# Designing a nanobody against a Nonomuraea anti-sigma factor antagonist

Target, the anti-sigma factor antagonist or one domain of it: MIVVTLSAHMTQRRNGLVLVLKGELDFSTTPRLLEAVSDALTGGTANLLIDAGGLTFCDSHGLEGLLEAQKRINRAGGSMELAHVHGRVRRVLDLSGLGRAFTIV

Starting nanobody, numbered sequentially rather than by an antibody scheme: QVQLQESGGGTVQPGGSLKLSCSAAPEISSRIQVMGWFRQAPGQEREFVAGILWRSGYTYYADSVKGRFTISRDNAMNAVYLQMNSVKAEDTAVYYCAAVASVRRGDPREQFDYWGQGTQVTVSS

The two are predicted to dock like this:
Amino acid sequence: MIVVTLSAHMTQRRNGLVLVLKGELDFSTTPRLLEAVSDALTGGTANLLIDAGGLTFCDSHGLEGLLEAQKRINRAGGSMELAHVHGRVRRVLDLSGLGRAFTIV
Amino acid sequence: QVQLQESGGGTVQPGGSLKLSCSAAPEISSRIQVMGWFRQAPGQEREFVAGILWRSGYTYYADSVKGRFTISRDNAMNAVYLQMNSVKAEDTAVYYCAAVASVRRGDPREQFDYWGQGTQVTVSS
């Protein structure tokens, strides 16, 4: 049995649509992220907050997935924000210098 | 133990060019996810210069160097380069190579960030 290590749950909050991530973002789970983003965009949402509070791991494939998600949202005329980036994921973004490519709230 | 080794630093005139190199030791080369360059001038905090996502080759730059510096990689040599063109006095700093590597799950002690010792770049007449 293959266990999926990323949960991507869409929820509506006061400030708009939020995608809550839990687990690990890597090459095997990035499709789940991008599917959720595409579903939100198809539903007419242009702006998306990604709640990264539950992310425990993100490698370079995960970073590429976040960049692609942002690209798709921007093409739709919206913006992407990352919230609650912490721990090892925050350190990866800081050490890579790639955190500056995202709007981190 | 040295895991990243910079070379190519030196003195260069304003408007000139210099190429920095950084090679990764075999112990970490298979785990590299991101490589890049940071710099630190006297009395300043270390600042990001340029980075590259290892697998895709996606590059990104600090605004202060965009258009003047180019980061590139050599997959065969496990090396990253910083081509510095049109250098300015403000580029004088110690340049550090940095890498973010994958970590094994469940090993809290495994280091995932690596730094070189630094190479001095001095822009002077």

All structures and binding outcomes here are computed, not measured.

## Trial 1: Y58R+V100L+D113A

Problem: Binder Tyr58 in CDR2 touches target Leu67. In CDR3, Val100 meets target Leu95 and Ser96, while Asp113 touches Leu95 and forms a salt bridge with target Arg91. How does changing all three compare with the start?

Solution: The variant is predicted to bind better and becomes the running best. Arg58 keeps the Leu67 contact and pairs with target Glu64, Leu100 reaches target Val92, and Ala113 stays against Leu95. The pose shifts, bringing binder Arg109 to target Glu24 and Phe57 but parting binder Gln33 from target Ser60. New charge pairs and hydrophobic packing may both contribute.

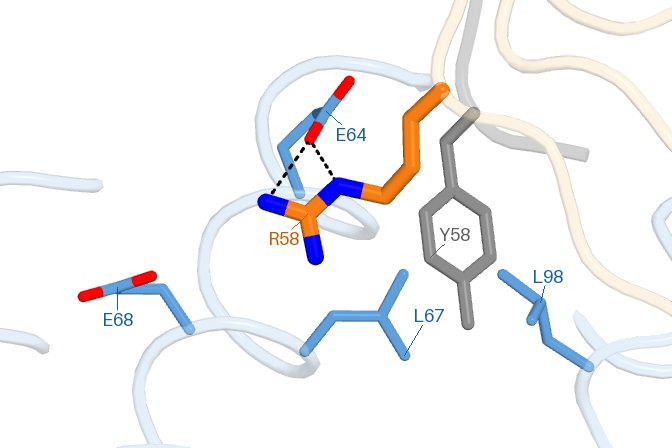
Y58R, with the old side chain gray, the new one orange, and target Glu64, Leu67, Glu68 and Leu98 blue. The close-ups each come from a single predicted structure, whose polar contacts are dashed; only those that persist from model to model count as bonds in the text.

## Trial 2: V34E+L53K+S56R

Problem: Binder Val34 in CDR1 touches target Ser96. In CDR2, Leu53 lies against target Leu63 and Glu64, and Ser56 hydrogen-bonds to Glu64. What happens when all three become charged?

Solution: This design scores far below the running best. It has no reliable modelled placement, so its contacts cannot be read. Burying long, charged side chains may be costly.

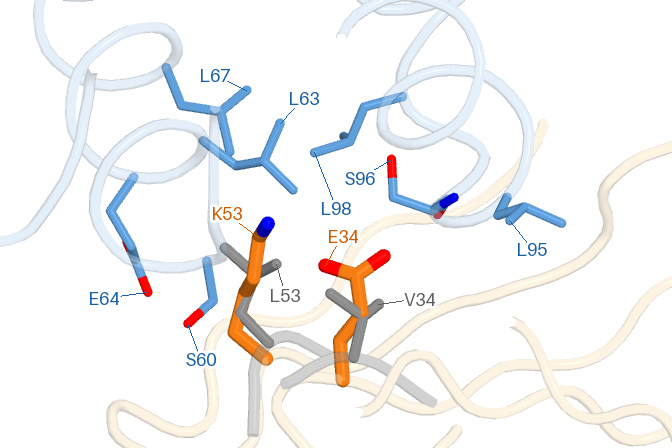
L53K and V34E, laid onto the earlier pose, near target Leu63, Glu64 and Ser96.

## Trial 3: Y60R+A113L

Problem: Binder Tyr60 in CDR2 hydrogen-bonds to the backbone of target Ser96 and covers Ser96, Gly97 and Leu98. Binder Ala113 touches target Leu95. How do arginine and leucine fare?

Solution: A weaker binder is expected. Arg60 retains Gly97 and Leu98 but loses the hydrogen bond, while Leu113 adds contact with target Arg91. The missing bond may outweigh the extra packing, though neither change is tested alone.

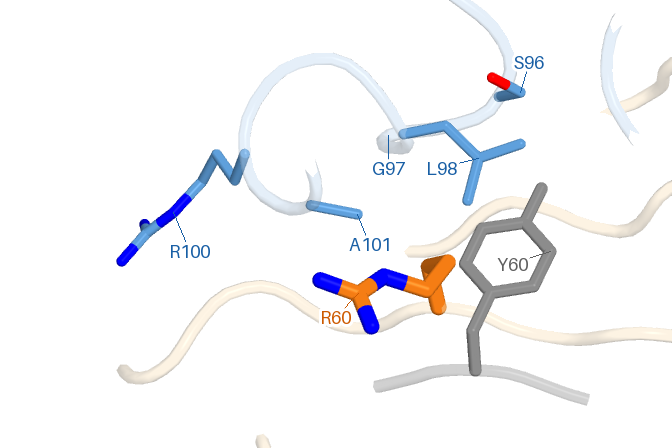
Y60R beside target Ser96, Gly97, Leu98 and Arg100.

## Trial 4: Y60H

Problem: Histidine offers a smaller polar ring where binder Tyr60 meets target Ser96, Gly97 and Leu98. What is its effect?

Solution: The design is predicted to bind worse. His60 touches only Leu98, probably because it is too short to reproduce tyrosine's bond to the Ser96 backbone.

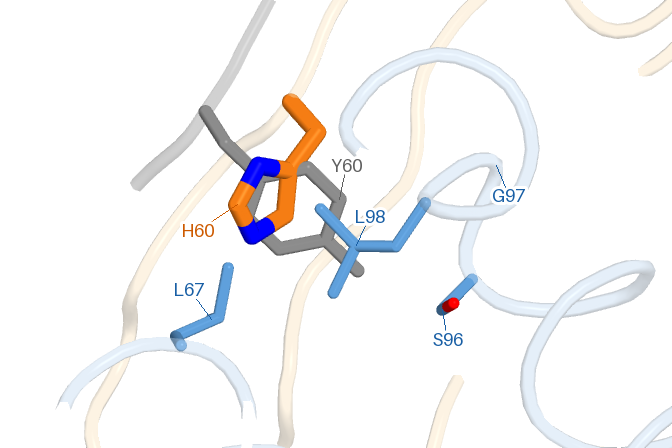
Y60H with target Leu67, Ser96, Gly97 and Leu98.

## Trial 5: Y60F

Problem: Phenylalanine keeps the ring of binder Tyr60, the hydrogen-bond partner of target Ser96, but omits its hydroxyl. What follows?

Solution: The variant is expected to be a much weaker binder. Phe60 rests against target Leu67 and Leu98, losing Ser96 and Gly97. Since only the hydroxyl differs, its bond likely anchors the ring on this stretch of backbone.

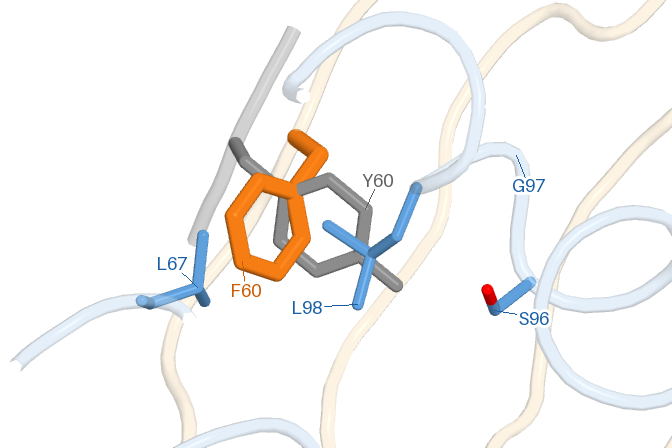
Y60F among target Leu67, Ser96, Gly97 and Leu98.

## Trial 6: R58K+Y60W+R109T

Problem: Binder Arg58 pairs with target Glu64, and binder Tyr60 bonds to target Ser96. In CDR3, Arg109 touches target Phe57 and forms salt bridges with target Glu24 and Asp26. How does replacing all three turn out?

Solution: It scores far below the running best. The pose shifts, Lys58 and Thr109 make no lasting contacts, and Trp60 touches target Gly97 and Leu98 without the hydrogen bond. Given the single changes at position 60, losing tyrosine plausibly explains part of the drop.

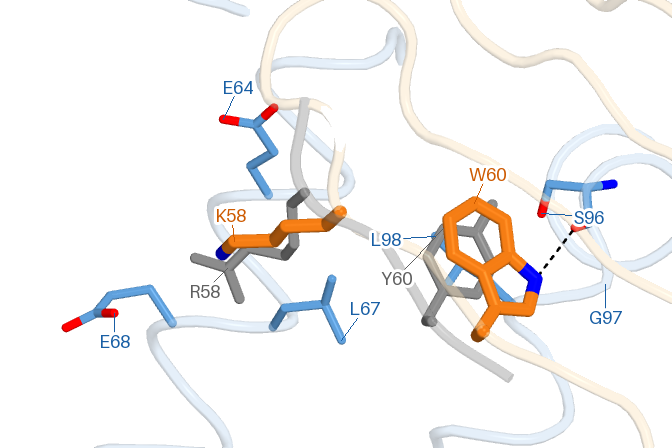
Y60W and R58K near target Glu64, Leu67, Ser96 and Leu98.

## Trial 7: S56N

Problem: Binder Ser56 hydrogen-bonds to target Glu64. Asparagine can also donate hydrogen bonds. How does it compare?

Solution: This variant is predicted to bind far worse, and no dependable pose emerges. The site may need serine's small size and short reach, but there are no contacts to confirm that.

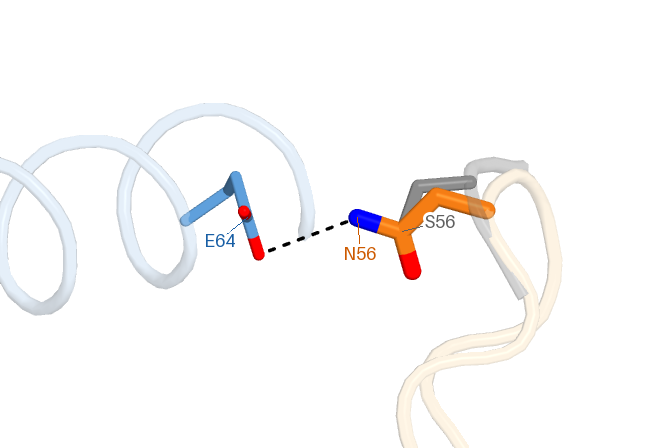
S56N next to target Glu64.

## Trial 8: R55S+P108E

Problem: Binder Arg55 in CDR2 only grazes target His61, and Pro108 in CDR3 has no consistent partner. What do serine and glutamate do?

Solution: The pair scores above the running best and is carried forward. Ser55 fits against target Ser60 and His61 and hydrogen-bonds to target Glu64, while Glu108 brushes target Arg88. Binder Gln33 regains its bonds to Ser60. A smaller residue may let the loop settle closer, and glutamate complements the nearby arginine.

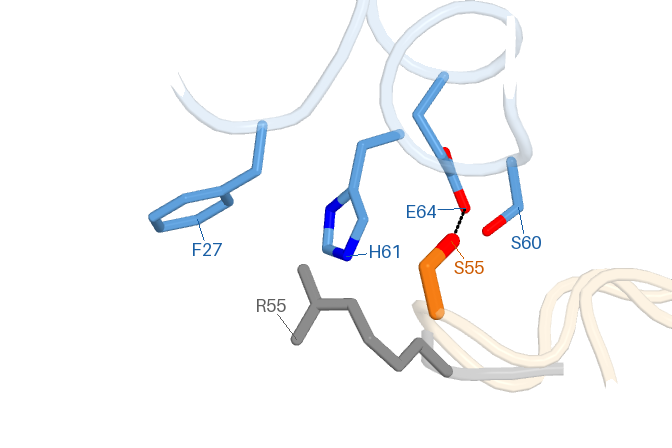
R55S with target Phe27, Ser60, His61 and Glu64.

## Trial 9: S55N+Y60F+R109E

Problem: Binder Ser55 bonds to target Glu64, binder Tyr60 bonds to target Ser96, and binder Arg109 pairs with target Glu24 and Asp26. What comes of changing them together?

Solution: A much weaker binder is expected. Asn55 bonds to target His61 instead, Phe60 again lacks the backbone bond, and Glu109 merely skims target Arg88. Y60F causes a large drop alone, so the charge reversal need not be responsible.

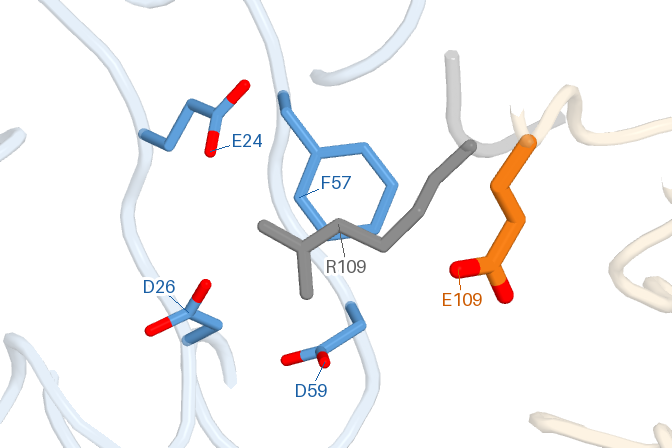
R109E near target Glu24, Asp26, Phe57 and Asp59.

## Trial 10: V34T+R109D

Problem: Binder Val34 touches target Ser96. Besides its salt bridges, binder Arg109 contacts target Phe57 and bonds through its backbone to target Arg88. How do threonine and aspartate compare?

Solution: The variant scores about level with the running best, which stays in place. Thr34, shaped like valine, keeps the Ser96 contact, while Asp109 retains only a faint touch on Arg88. The contacts do not explain why so little changes, but the salt bridges appear dispensable here.

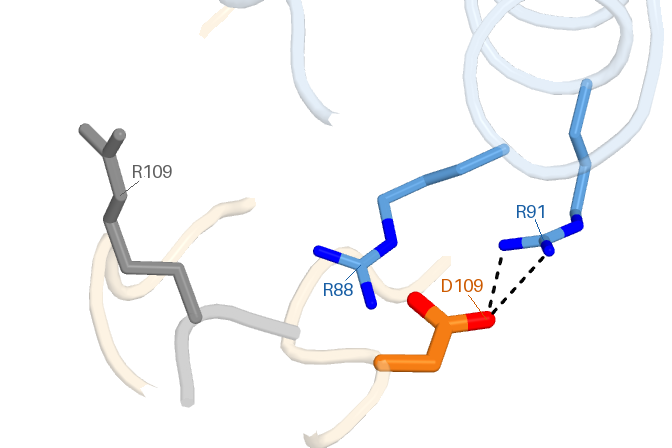
R109D near target Arg88 and Arg91, with the old binder laid onto the new pose.

## Trial 11: Q111I

Problem: Binder Gln111 in CDR3 touches target Phe57 and hydrogen-bonds to the backbone of target Cys58, while its own backbone bonds to target Arg91. What does a nonpolar side chain do here?

Solution: The design is predicted to bind better, and Q111I is kept. Ile111 nestles against target Phe57, Asp59 and Val92. Covering the hydrophobic surfaces of Phe57 and Val92 seems worth more than glutamine's bond to Cys58.

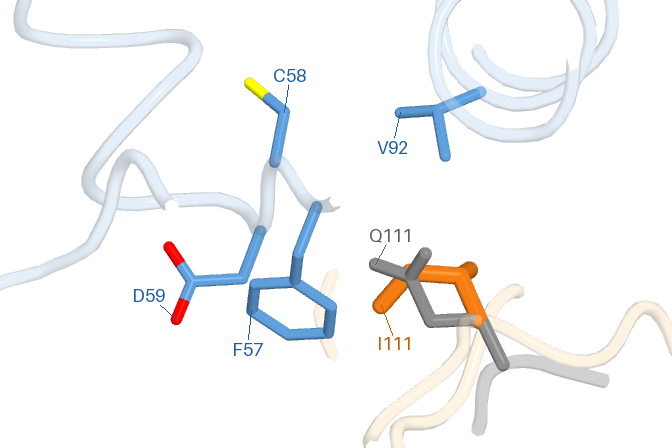
Q111I among target Phe57, Cys58, Asp59 and Val92.

## Trial 12: L53F+S102L

Problem: Binder Leu53 contacts target Leu63, Glu64 and Leu98, whereas Ser102 in CDR3 has no stable contact. What is the effect of enlarging both?

Solution: The result is expected to be a stronger binder and becomes the running best. Phe53 keeps leucine's partners and adds target Ser60 and Leu67, while Leu102 reaches target Phe57. Either change could help by burying more nonpolar surface.

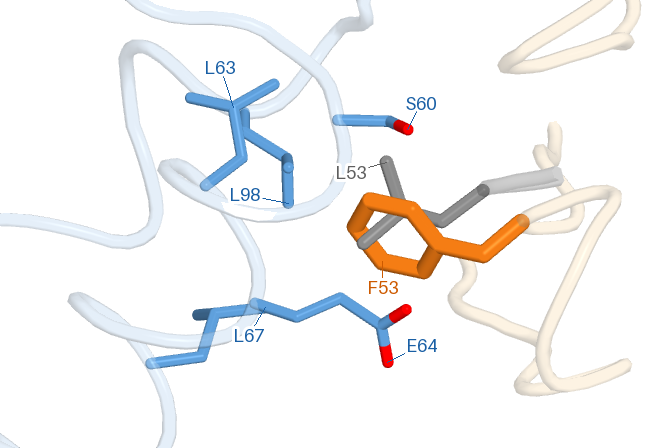
L53F with target Ser60, Leu63, Glu64, Leu67 and Leu98.

## Trial 13: F53L+E110R

Problem: Binder Phe53 spans the target helix from Ser60 to Leu67, and Glu110 in CDR3 lightly touches target Phe57. What happens when leucine returns alongside a charge reversal?

Solution: The variant is predicted to bind about equally well and is not adopted. Leu53 gives up Ser60 and Leu67, and Arg110 lies against target Arg88 despite their like charges. This hints that Leu102 mattered in the previous trial, although E110R clouds the comparison.

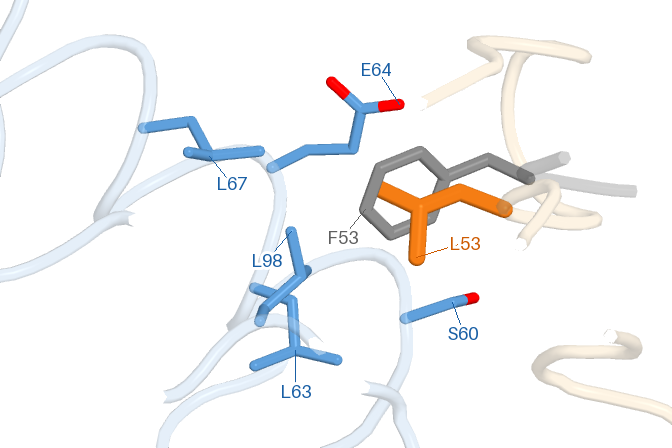
F53L beside target Ser60, Leu63, Glu64, Leu67 and Leu98.

## Trial 14: L100Y+F112Y

Problem: Binder Leu100 now rests on target Leu95 and Ser96, and Phe112 in CDR3 just reaches target Arg91. How does tyrosine fare at both positions?

Solution: This design scores below the running best. Tyr100 adds target Val92 and Tyr112 remains marginal, but binder Ile111 loses target Phe57 and Asp59. The bulkier ring at position 100 may crowd Ile111 out of place.

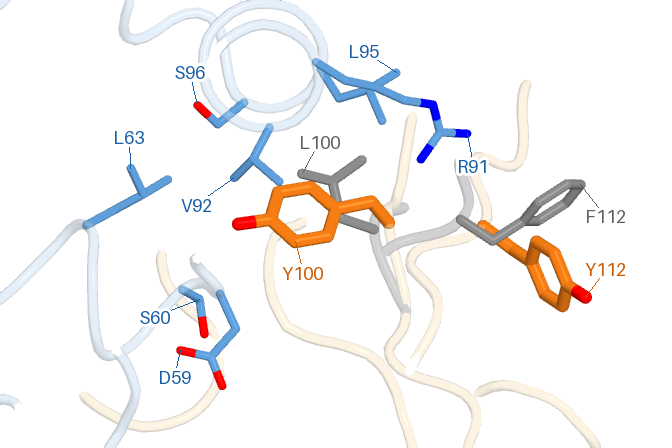
L100Y and F112Y near target Arg91, Val92, Leu95 and Ser96.

## Trial 15: F53I+Y60D+L100F

Problem: Binder Phe53 and Tyr60 share target Leu98, Tyr60 bonds to target Ser96, and binder Leu100 touches target Leu95 and Ser96. What does this combination of changes do?

Solution: It is predicted to bind far worse, with no trustworthy pose. Aspartate at position 60 is a likely contributor, since it lacks tyrosine's reach and would put a charge beside Leu98. The other changes may also matter.

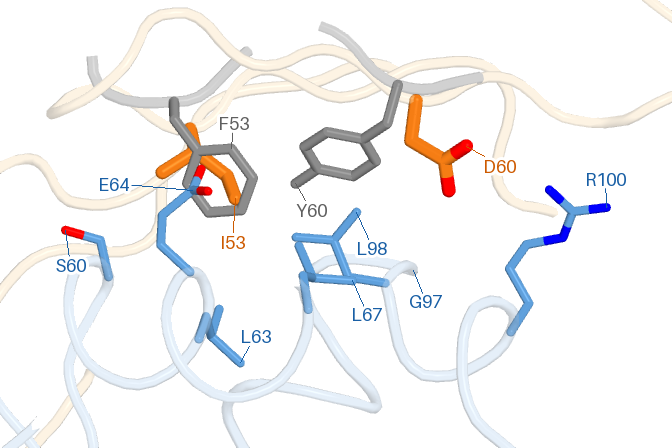
F53I and Y60D near target Leu63, Leu67, Gly97 and Leu98.

## Trial 16: R109M+I111F

Problem: Binder Arg109 pairs with target Glu24 and Asp26, while binder Ile111 contacts target Phe57, Asp59 and Val92. How do methionine and phenylalanine compare?

Solution: The design is expected to be a weaker binder. Met109 only grazes target Phe57 and Arg88. Phe111 adds target Cys58 but loses the bond from its own backbone to target Arg91. Since trial 10 tolerates losing Arg109, an awkward fit of the ring is plausible, though unproven.

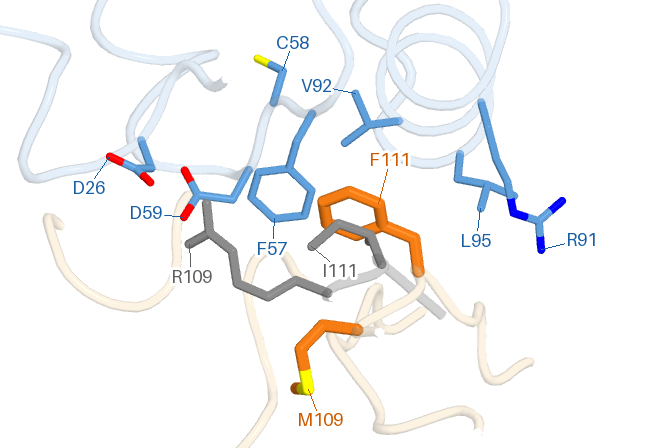
I111F and R109M with target Asp26, Phe57, Cys58, Arg91 and Val92.

## Trial 17: L100N

Problem: Binder Leu100 lies against target Leu95 and Ser96. What happens with a polar residue of similar size?

Solution: The variant scores below the running best. Asn100 touches Leu95 and hydrogen-bonds to its backbone, but loses Ser96. The new bond probably fails to repay the cost of stripping water from an amide.

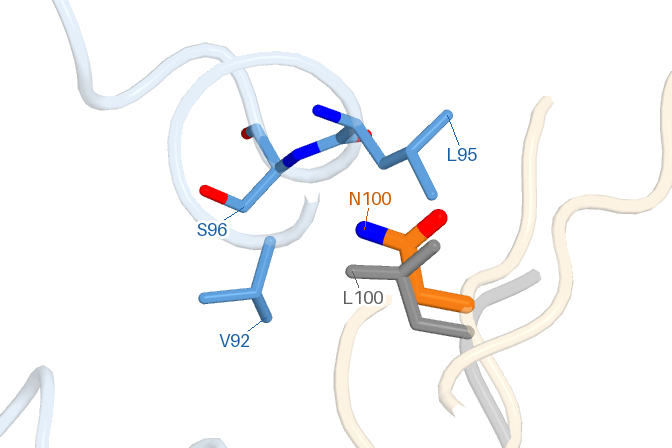
L100N beside target Val92, Leu95 and Ser96.

## The overall best design

The design from trial 12 is the overall best and is predicted to bind far better than the start. It carries L53F+R55S+Y58R+V100L+S102L+P108E+Q111I+D113A, and its interface is modelled with confidence.

Final sequence: QVQLQESGGGTVQPGGSLKLSCSAAPEISSRIQVMGWFRQAPGQEREFVAGIFWSSGRTYYADSVKGRFTISRDNAMNAVYLQMNSVKAEDTAVYYCAALALVRRGDEREIFAYWGQGTQVTVSS

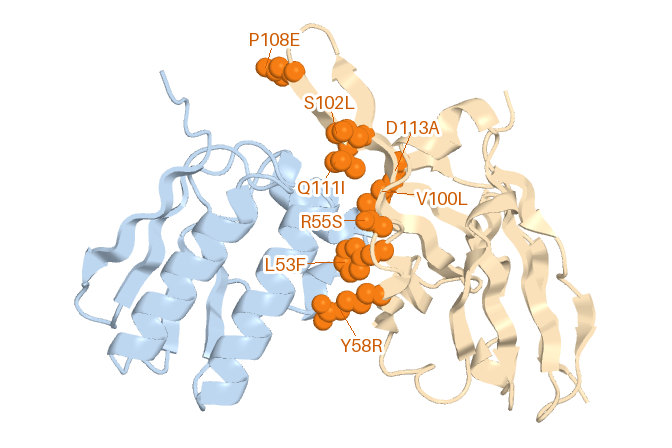
The final complex, with the target pale blue, the binder pale orange, and side chains that differ from the start as orange spheres.

## What this target wants from a binder

The predictions most clearly favor two hydrogen-bond donors in CDR2: Tyr60, which reaches the backbone of target Ser96, and the small Ser56, which meets target Glu64. Nearby, they favor phenylalanine or leucine at binder position 53, against target Leu63 and Leu98. Binder Arg58 on target Leu67 and binder Gln33 on target Ser60 complete this side of the interface.

In CDR3, the predictions favor medium-sized aliphatic side chains: Leu100 against target Leu95 and Ser96, Ile111 against target Phe57 and Val92, and possibly Leu102 against Phe57. Binder Glu108 pairs with target Arg88, and binder Arg109 with target Glu24 and Asp26, but neither is shown to be essential. Binder Ser55, Arg58, Glu108 and Ala113 are supported only as parts of combined changes.

The predictions argue against replacing binder Tyr60, even with phenylalanine, putting asparagine at 56 or 100, or charging positions 34, 53 and 56 together. Aromatic rings at 100 and 111 also look unfavorable, although they are tried only alongside other changes.